# Designing a minibinder against a Sphingobium DUF3617 protein

The target, a DUF3617 family protein from Sphingobium sp.: MMLRVSKAAGFAALVLLCAGAESVAQAPAPTPNAVAALEPGLWEFKEVGRTAAPERHCITSLRELLQPVQPRLSCKHFIAENADDHTAIAYDCAARGQGRTALRVETKRLLRIDSQGVAEGRPFSVRLEARRIGACLAASR

The starting 65-residue binder: MDEELKRFENSEDVMKYLRIMAKIEGKFSKKDKKLVKAIEKYLKKNGEKEKLKELKKLKKKSDAA

The two are predicted to dock like this:
Amino acid sequence: MMLRVSKAAGFAALVLLCAGAESVAQAPAPTPNAVAALEPGLWEFKEVGRTAAPERHCITSLRELLQPVQPRLSCKHFIAENADDHTAIAYDCAARGQGRTALRVETKRLLRIDSQGVAEGRPFSVRLEARRIGACLAASR
Amino acid sequence: MDEELKRFENSEDVMKYLRIMAKIEGKFSKKDKKLVKAIEKYLKKNGEKEKLKELKKLKKKSDAA
């Protein structure tokens, strides 16, 4: 009676091996507590201590806040610290890079983000302030 | 000690985490040193010699940082 055979590389087969949990391949790591309390939407990012203009980004998945230099890459996350108002994670994007991000919640709309690593073979170190300014709107000017 | 390992699915993931932390932070934190001890015992017990060699190199790099 092998109703749930888990040999195929399909999404159903990947999670039938043990715990009996159904999940897709590459299931994302649990969202850290501090990040789980935040809202997706339009966030404005400013590099601390620099005069560059802030940049606005539509954040559709809160995991993007933990990879500010490579927000669109699907990377594996490892939680280093998981407090209610602070988290630190390591993330691995394989050949595309890796890094560490510390995120501190000042308010539900104001974050401090420090991230260091290698992106596309180039070292980076950013210190960002991120502020949620509203909802994402299509083609807003 | 085995509590430190519970947040990882396998030894390969622990090694990935430690490589990243060593590269970016240089010196292992107090918490990560506990993880290093736990994975070292696990690797020895399970005969994972190549990972154990790599772990020893990471420890030396961290101690020198």

The site lies on target strands running from Lys76 to Val118, so lower residue numbers here belong to the binder. It mixes nonpolar surface (Phe78, Ala80, Ala90) with charged side chains (Lys76, Asp92, Arg100). The binder meets it mainly through an early loop and helix 2.

Nothing here has been measured: all structures and binding effects are model predictions. Each step is compared with the template, the best design so far.

## Step 1: K23F/E25F

Q: Binder Lys23 grazes target Gln98 and Val118, and Glu25 forms a salt bridge with Arg100. Can both become phenylalanine?

A: The pair is predicted to impair binding severely, and the model cannot place the binder reliably. Lost charge pairing or added bulk could be responsible.

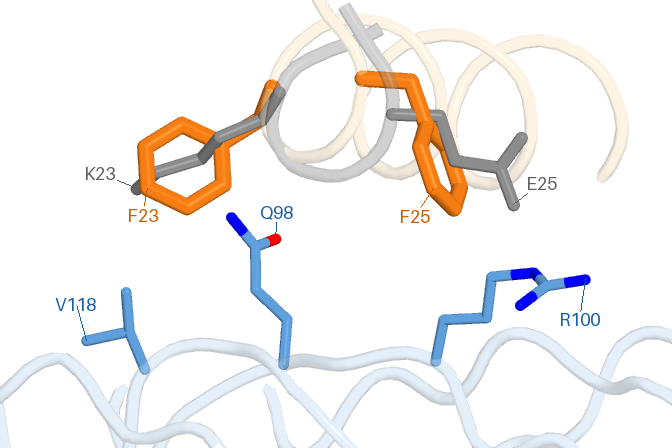
K23F/E25F near target Gln98, Arg100 and Val118, with old side chains gray, new ones orange and target residues blue. In every panel, a dashed line is a polar contact in that particular model; the text counts only contacts that most of the models share.

## Step 2: D13F/I24V

Q: Asp13 pairs with target Lys76 and touches Phe78, while Ile24 rests against Gly99, Arg100, Gln116 and Gly117. How do phenylalanine and valine fare?

A: The variant is far inferior by the score, with no dependable pose. Phenylalanine cannot form aspartate's salt bridge, which may matter.

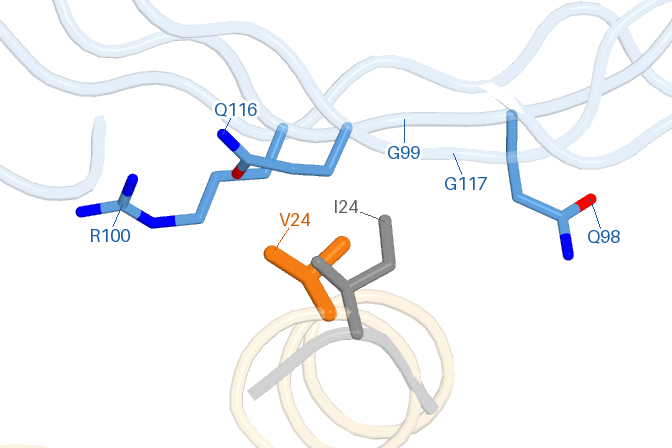
I24V overlaid on the earlier pose, near target Gly99, Arg100 and Gln116.

## Step 3: M21E/E25L

Q: Met21 and Glu25 both lie against target Arg100, with Glu25 supplying the salt bridge. What if the acid moves to 21 and leucine takes 25?

A: The modelled interface improves greatly, and this becomes the template. Glu21 takes over the salt bridge, and Leu25 lies against the same arginine. Binder Lys16 gains a salt bridge to Asp92, while Ile24 loses Gly99. This arrangement may suit arginine's charged tip and hydrocarbon stem better, though neither substitution can be credited alone.

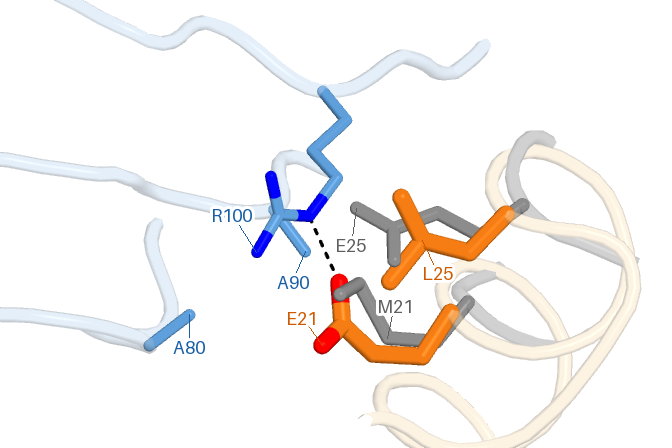
M21E/E25L with target Ala80, Ala90 and Arg100.

## Step 4: R7F/I24L

Q: Arg7 hydrogen-bonds to the backbone of target Ile79, and Ile24 contacts Arg100 and Gln116. What do phenylalanine and leucine do here?

A: They are predicted to destabilize the complex sharply, leaving its geometry uncertain. A phenyl ring offers no equivalent hydrogen bond, and leucine's different branching may fit poorly.

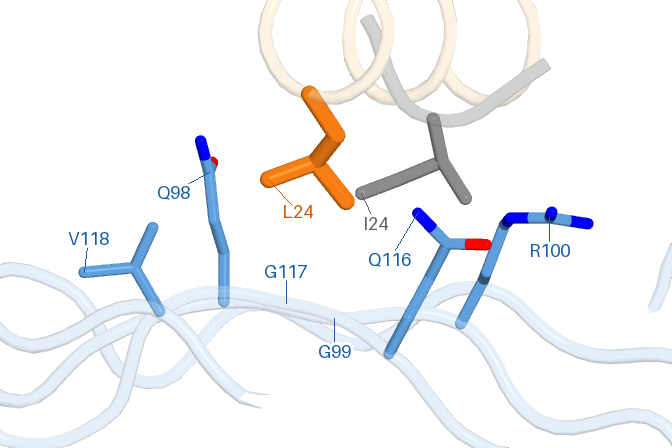
I24L near target Arg100, Gln116 and Val118.

## Step 5: K16H/K23Y

Q: Lys16 touches target Phe78 and pairs with Asp92, while Lys23 skims Gln98 and Val118. Do rings suit these positions?

A: The modelled interface deteriorates badly. His16 keeps Phe78 but loses the salt bridge, and Tyr23 only brushes Val118. Histidine, shorter and mostly neutral, is probably a weak partner for Asp92.

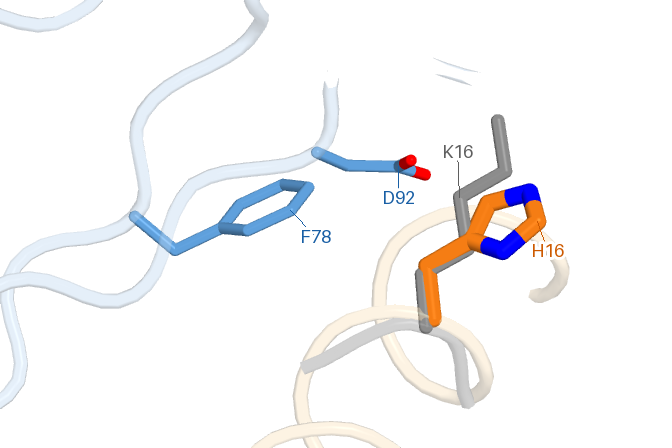
K16H with target Phe78 and Asp92.

## Step 6: L35V/Y42K

Q: Leu35 and Tyr42, in helix 3, have no lasting contact with the target. Does replacing them with valine and lysine matter?

A: The pair is predicted to improve binding and joins the template. Neither new residue engages the target steadily, so the contacts do not explain the gain.

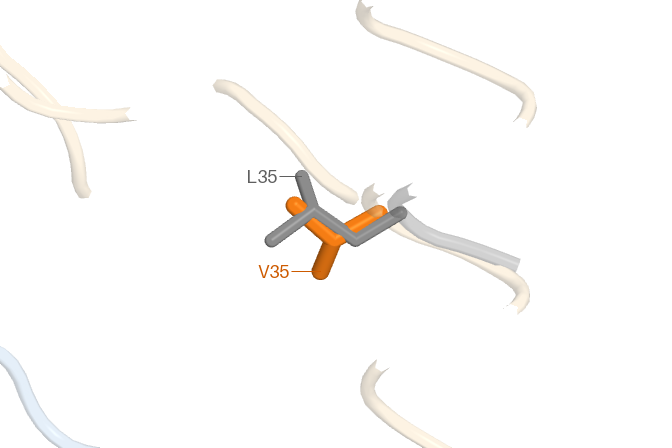
L35V, with no target residue close enough to draw.

## Step 7: I24V/K51I

Q: Ile24 sits against target Arg100 and Gln116, whereas Lys51 in helix 4 has no steady target partner. What follows from valine at 24 and isoleucine at 51?

A: This design is far inferior by the score and has no trustworthy placement. The cost cannot be assigned to either substitution.

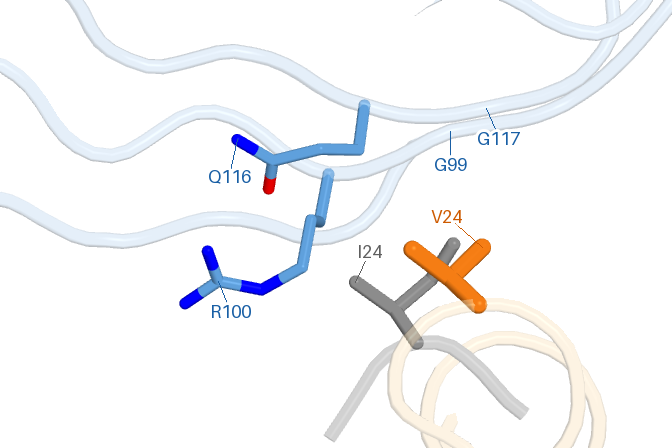
I24V near target Gly99, Arg100, Gln116 and Gly117.

## Step 8: Y17K/K23L

Q: Tyr17 covers target Phe78, Ala80 and Ala90, and Lys23 lies at the interface's edge. How do lysine and leucine compare?

A: The substitutions are predicted to impair binding heavily, and no clear pose emerges. Trading a broad ring for a charged chain probably suits this nonpolar patch poorly.

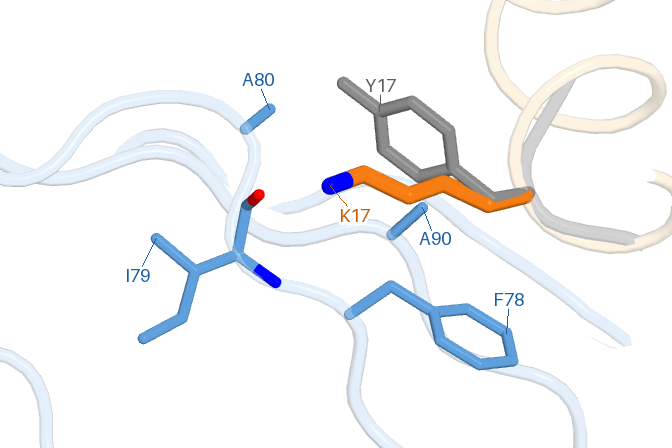
Y17K overlaid on the earlier pose, with target Phe78, Ala80 and Ala90.

## Step 9: I24V/K57E

Q: Ile24 contacts target Arg100 and Gln116, and Lys57 in helix 4 makes no steady contact. What happens with valine at 24 and glutamate at 57?

A: Predicted binding is essentially unchanged, and the template stays. Val24 keeps both contacts. Valine can apparently serve here, so the losses in steps 2 and 7 may owe more to its accompanying substitutions.

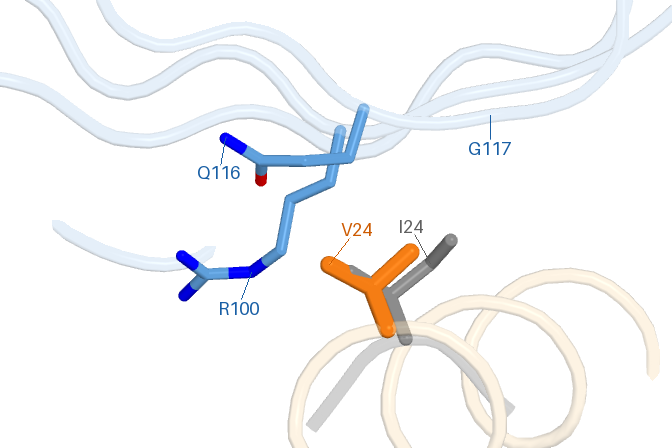
I24V with target Arg100, Gln116 and Gly117.

## Step 10: D13V/E21S

Q: Asp13 and Glu21 form salt bridges with target Lys76 and Arg100, respectively. Can neutral valine and serine stand in?

A: The modelled interface deteriorates sharply. Val13 keeps only Phe78, and Ser21 hydrogen-bonds to Arg100. The binder shifts: Tyr17 reaches Ala88 and Ile89, while Arg7, Phe8 and Glu9 lose their original contacts. The charge pairs may have helped hold it in register.

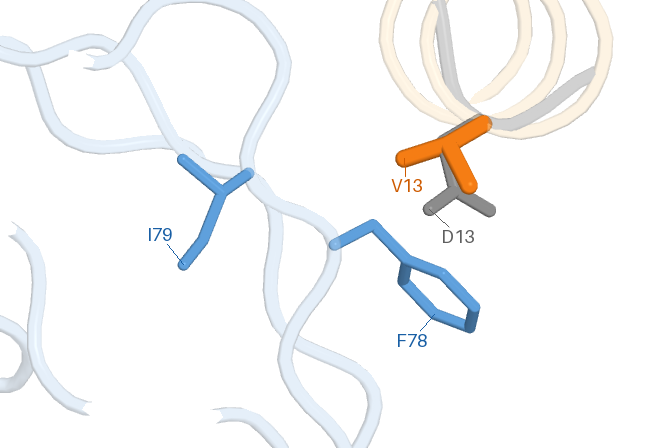
D13V near target Phe78 and Ile79, with the old binder overlaid on the new pose.

## Step 11: E9V/E21D

Q: Loop residue Glu9 pairs with target Lys76, and Glu21 with Arg100. What about valine in the loop and a shorter acid at 21?

A: By the score, the result is much inferior. Asp21 retains its salt bridge, but Val9 merely grazes Ile79, and the binder slides, losing the Arg7 hydrogen bond and Phe8's contact with Phe78. Losing a Lys76 partner is a plausible cause, as in step 10.

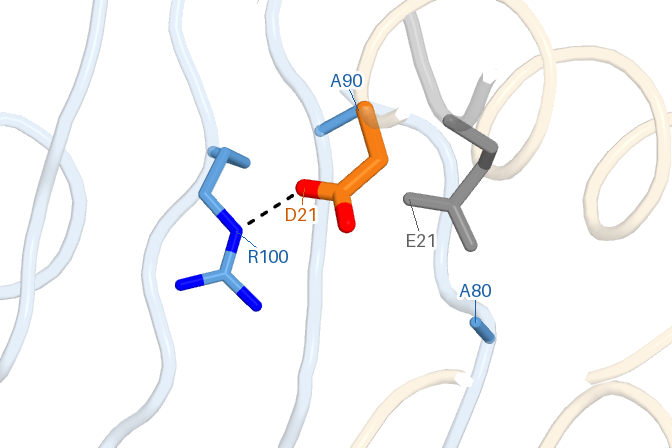
E21D with target Ala80, Ala90 and Arg100.

## Step 12: K16R/E21M

Q: Lys16 meets target Phe78 and Asp92, and Glu21 pairs with Arg100. How does arginine at 16 work with methionine restored at 21?

A: The variant is about level by the score and is not carried forward. Arg16 keeps the Asp92 salt bridge and also touches Lys76, while Met21 rests on Arg100 without charge pairing. Either the Glu21 salt bridge is dispensable or arginine compensates for it.

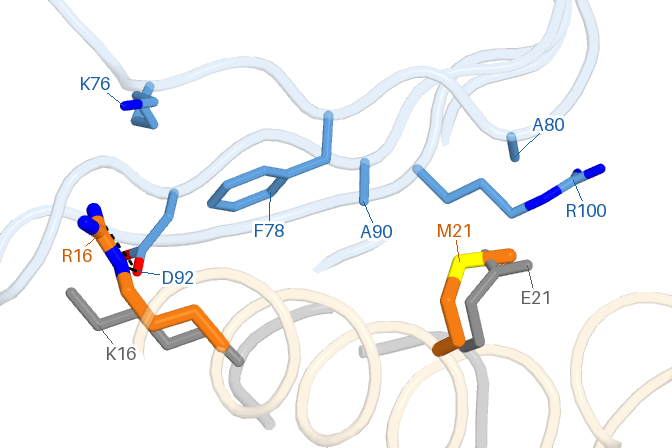
K16R/E21M with target Lys76, Phe78, Asp92 and Arg100.

## Step 13: D13A/I20T

Q: Asp13 contacts target Lys76 and Phe78, and Ile20 nestles against Ala90, Asp92 and Gln98. Are alanine and threonine enough?

A: The pair is predicted to destabilize the complex greatly, with no reliable docking. Removing the acid and making a central hydrophobic residue smaller and more polar could both contribute.

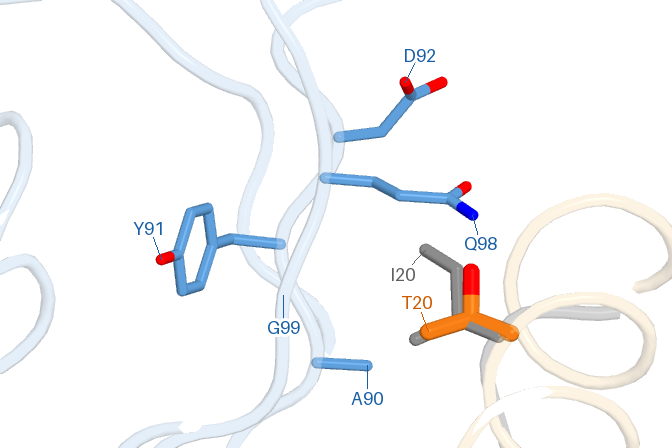
I20T overlaid on the earlier pose, near target Ala90, Asp92 and Gln98.

## Step 14: F8L/D13I

Q: Phe8 and Asp13 both touch target Phe78, and Asp13 also pairs with Lys76. Would leucine and isoleucine suit that surface?

A: Predicted binding is severely impaired, and the pose is unresolved. Aliphatic side chains probably replace neither the ring-to-ring contact nor the salt bridge.

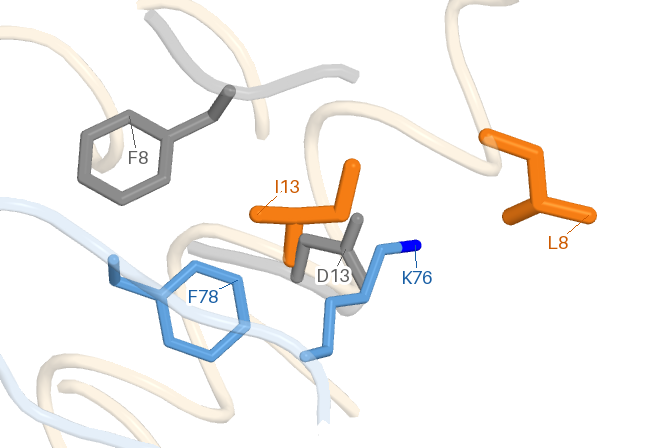
F8L/D13I overlaid on the earlier pose, with target Lys76 and Phe78.

## Step 15: K16Y/I20H

Q: Lys16 and Ile20 both meet target Asp92, the lysine through a salt bridge. What do tyrosine and histidine bring?

A: The design is far inferior by the score, and the model settles on no credible arrangement. Tyrosine lacks the positive charge, and histidine may fit isoleucine's space poorly.

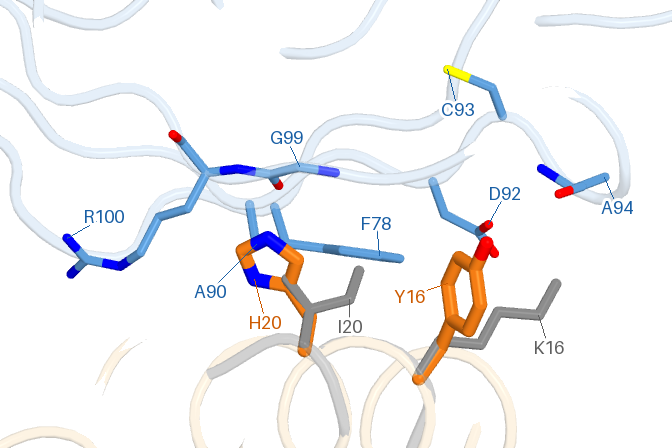
K16Y/I20H overlaid on the earlier pose, near target Phe78, Ala90 and Asp92.

## Step 16: F8M/E21P

Q: Phe8 leans on target Phe78, and Glu21 pairs with Arg100 from within helix 2. What comes of methionine and proline?

A: The modelled interface deteriorates. Met8 only skims Ala80 and Glu81, while Pro21 touches Arg100 without a salt bridge. The binder moves, Arg7 trading Ile79 for Asn82 and Ala83, and Glu9 losing Lys76. The missing ring may loosen the loop, and proline may strain the helix.

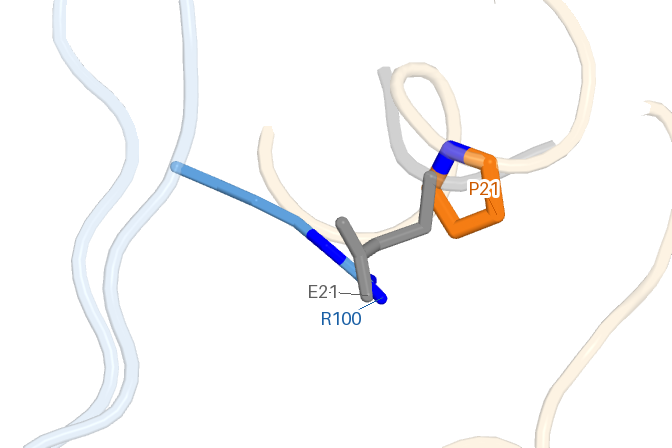
E21P beside target Arg100, with the old binder overlaid on the new pose.

## Step 17: I20V/L25S

Q: Ile20 contacts target Ala90, Asp92 and Gln98, and Leu25 flanks Arg100. Can they shrink to valine and serine?

A: Together they are predicted to impair binding drastically, with no convincing placement. Both remove nonpolar surface, which probably weakens the helix's packing against the strands.

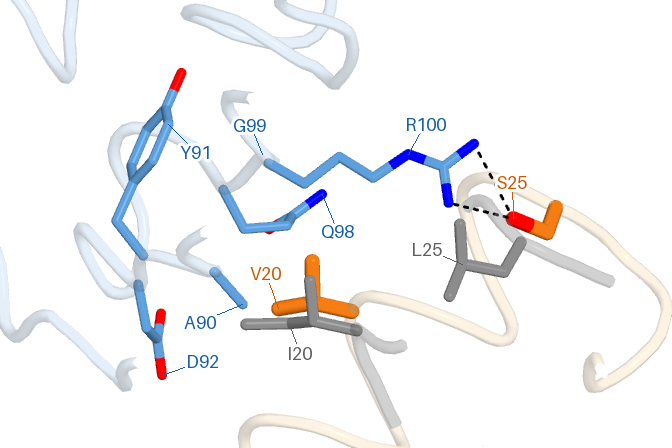
I20V/L25S near target Ala90, Asp92, Gln98 and Arg100.

## Step 18: E9W/Y17V

Q: Glu9 pairs with target Lys76, and Tyr17 spans Phe78, Ala80 and Ala90. How do tryptophan and valine perform?

A: The complex is predicted to be strongly destabilized, and its pose is uncertain. Tryptophan cannot form the salt bridge, and valine is probably too small to cover the patch.

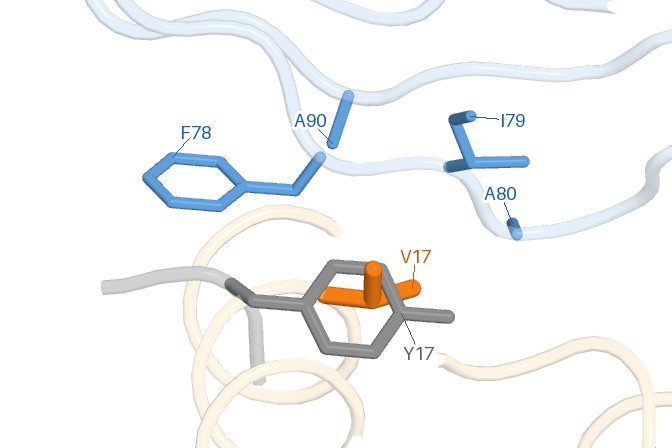
Y17V with target Phe78, Ala80 and Ala90.

## The final design

The best design carries M21E/E25L/L35V/Y42K from steps 3 and 6. It is far superior to the start by the score, and its interface is predicted with confidence.

Its sequence: MDEELKRFENSEDVMKYLRIEAKILGKFSKKDKKVVKAIEKKLKKNGEKEKLKELKKLKKKSDAA

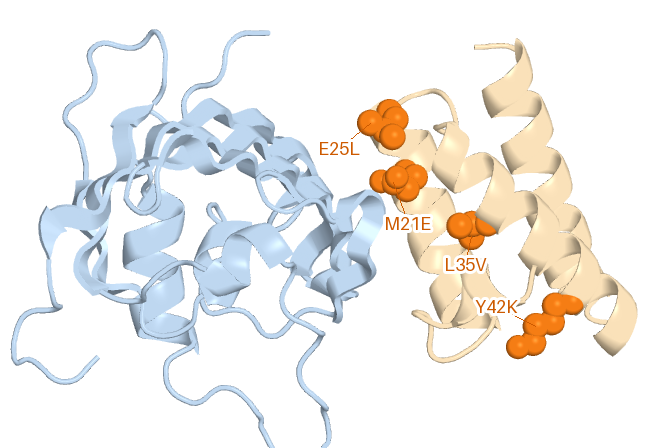
The final complex, with the target pale blue, the binder pale orange and side chains that differ from the start as orange spheres.

## What this target wants

Because substitutions came in pairs, single-position preferences are inferences. The predictions favor aromatic binder residues at 8 and 17 against target Phe78, with Tyr17 also covering Ala80 and Ala90. They favor isoleucine at 20, isoleucine or possibly valine at 24, and leucine at 25 beside Arg100.

Among polar contacts, they favor Arg7 for the Ile79 backbone, acids at 9 and 13 for Lys76, and lysine or arginine at 16 for Asp92. Position 21 appears to suit a long side chain against Arg100: glutamate, or methionine when accompanied by Arg16.

The predictions argue against neutralizing the partners of Lys76 or Asp92, removing the rings at 8 or 17, shrinking Ile20, or putting proline in helix 2. Every variant with a bulky, uncharged residue at 23 also scores poorly.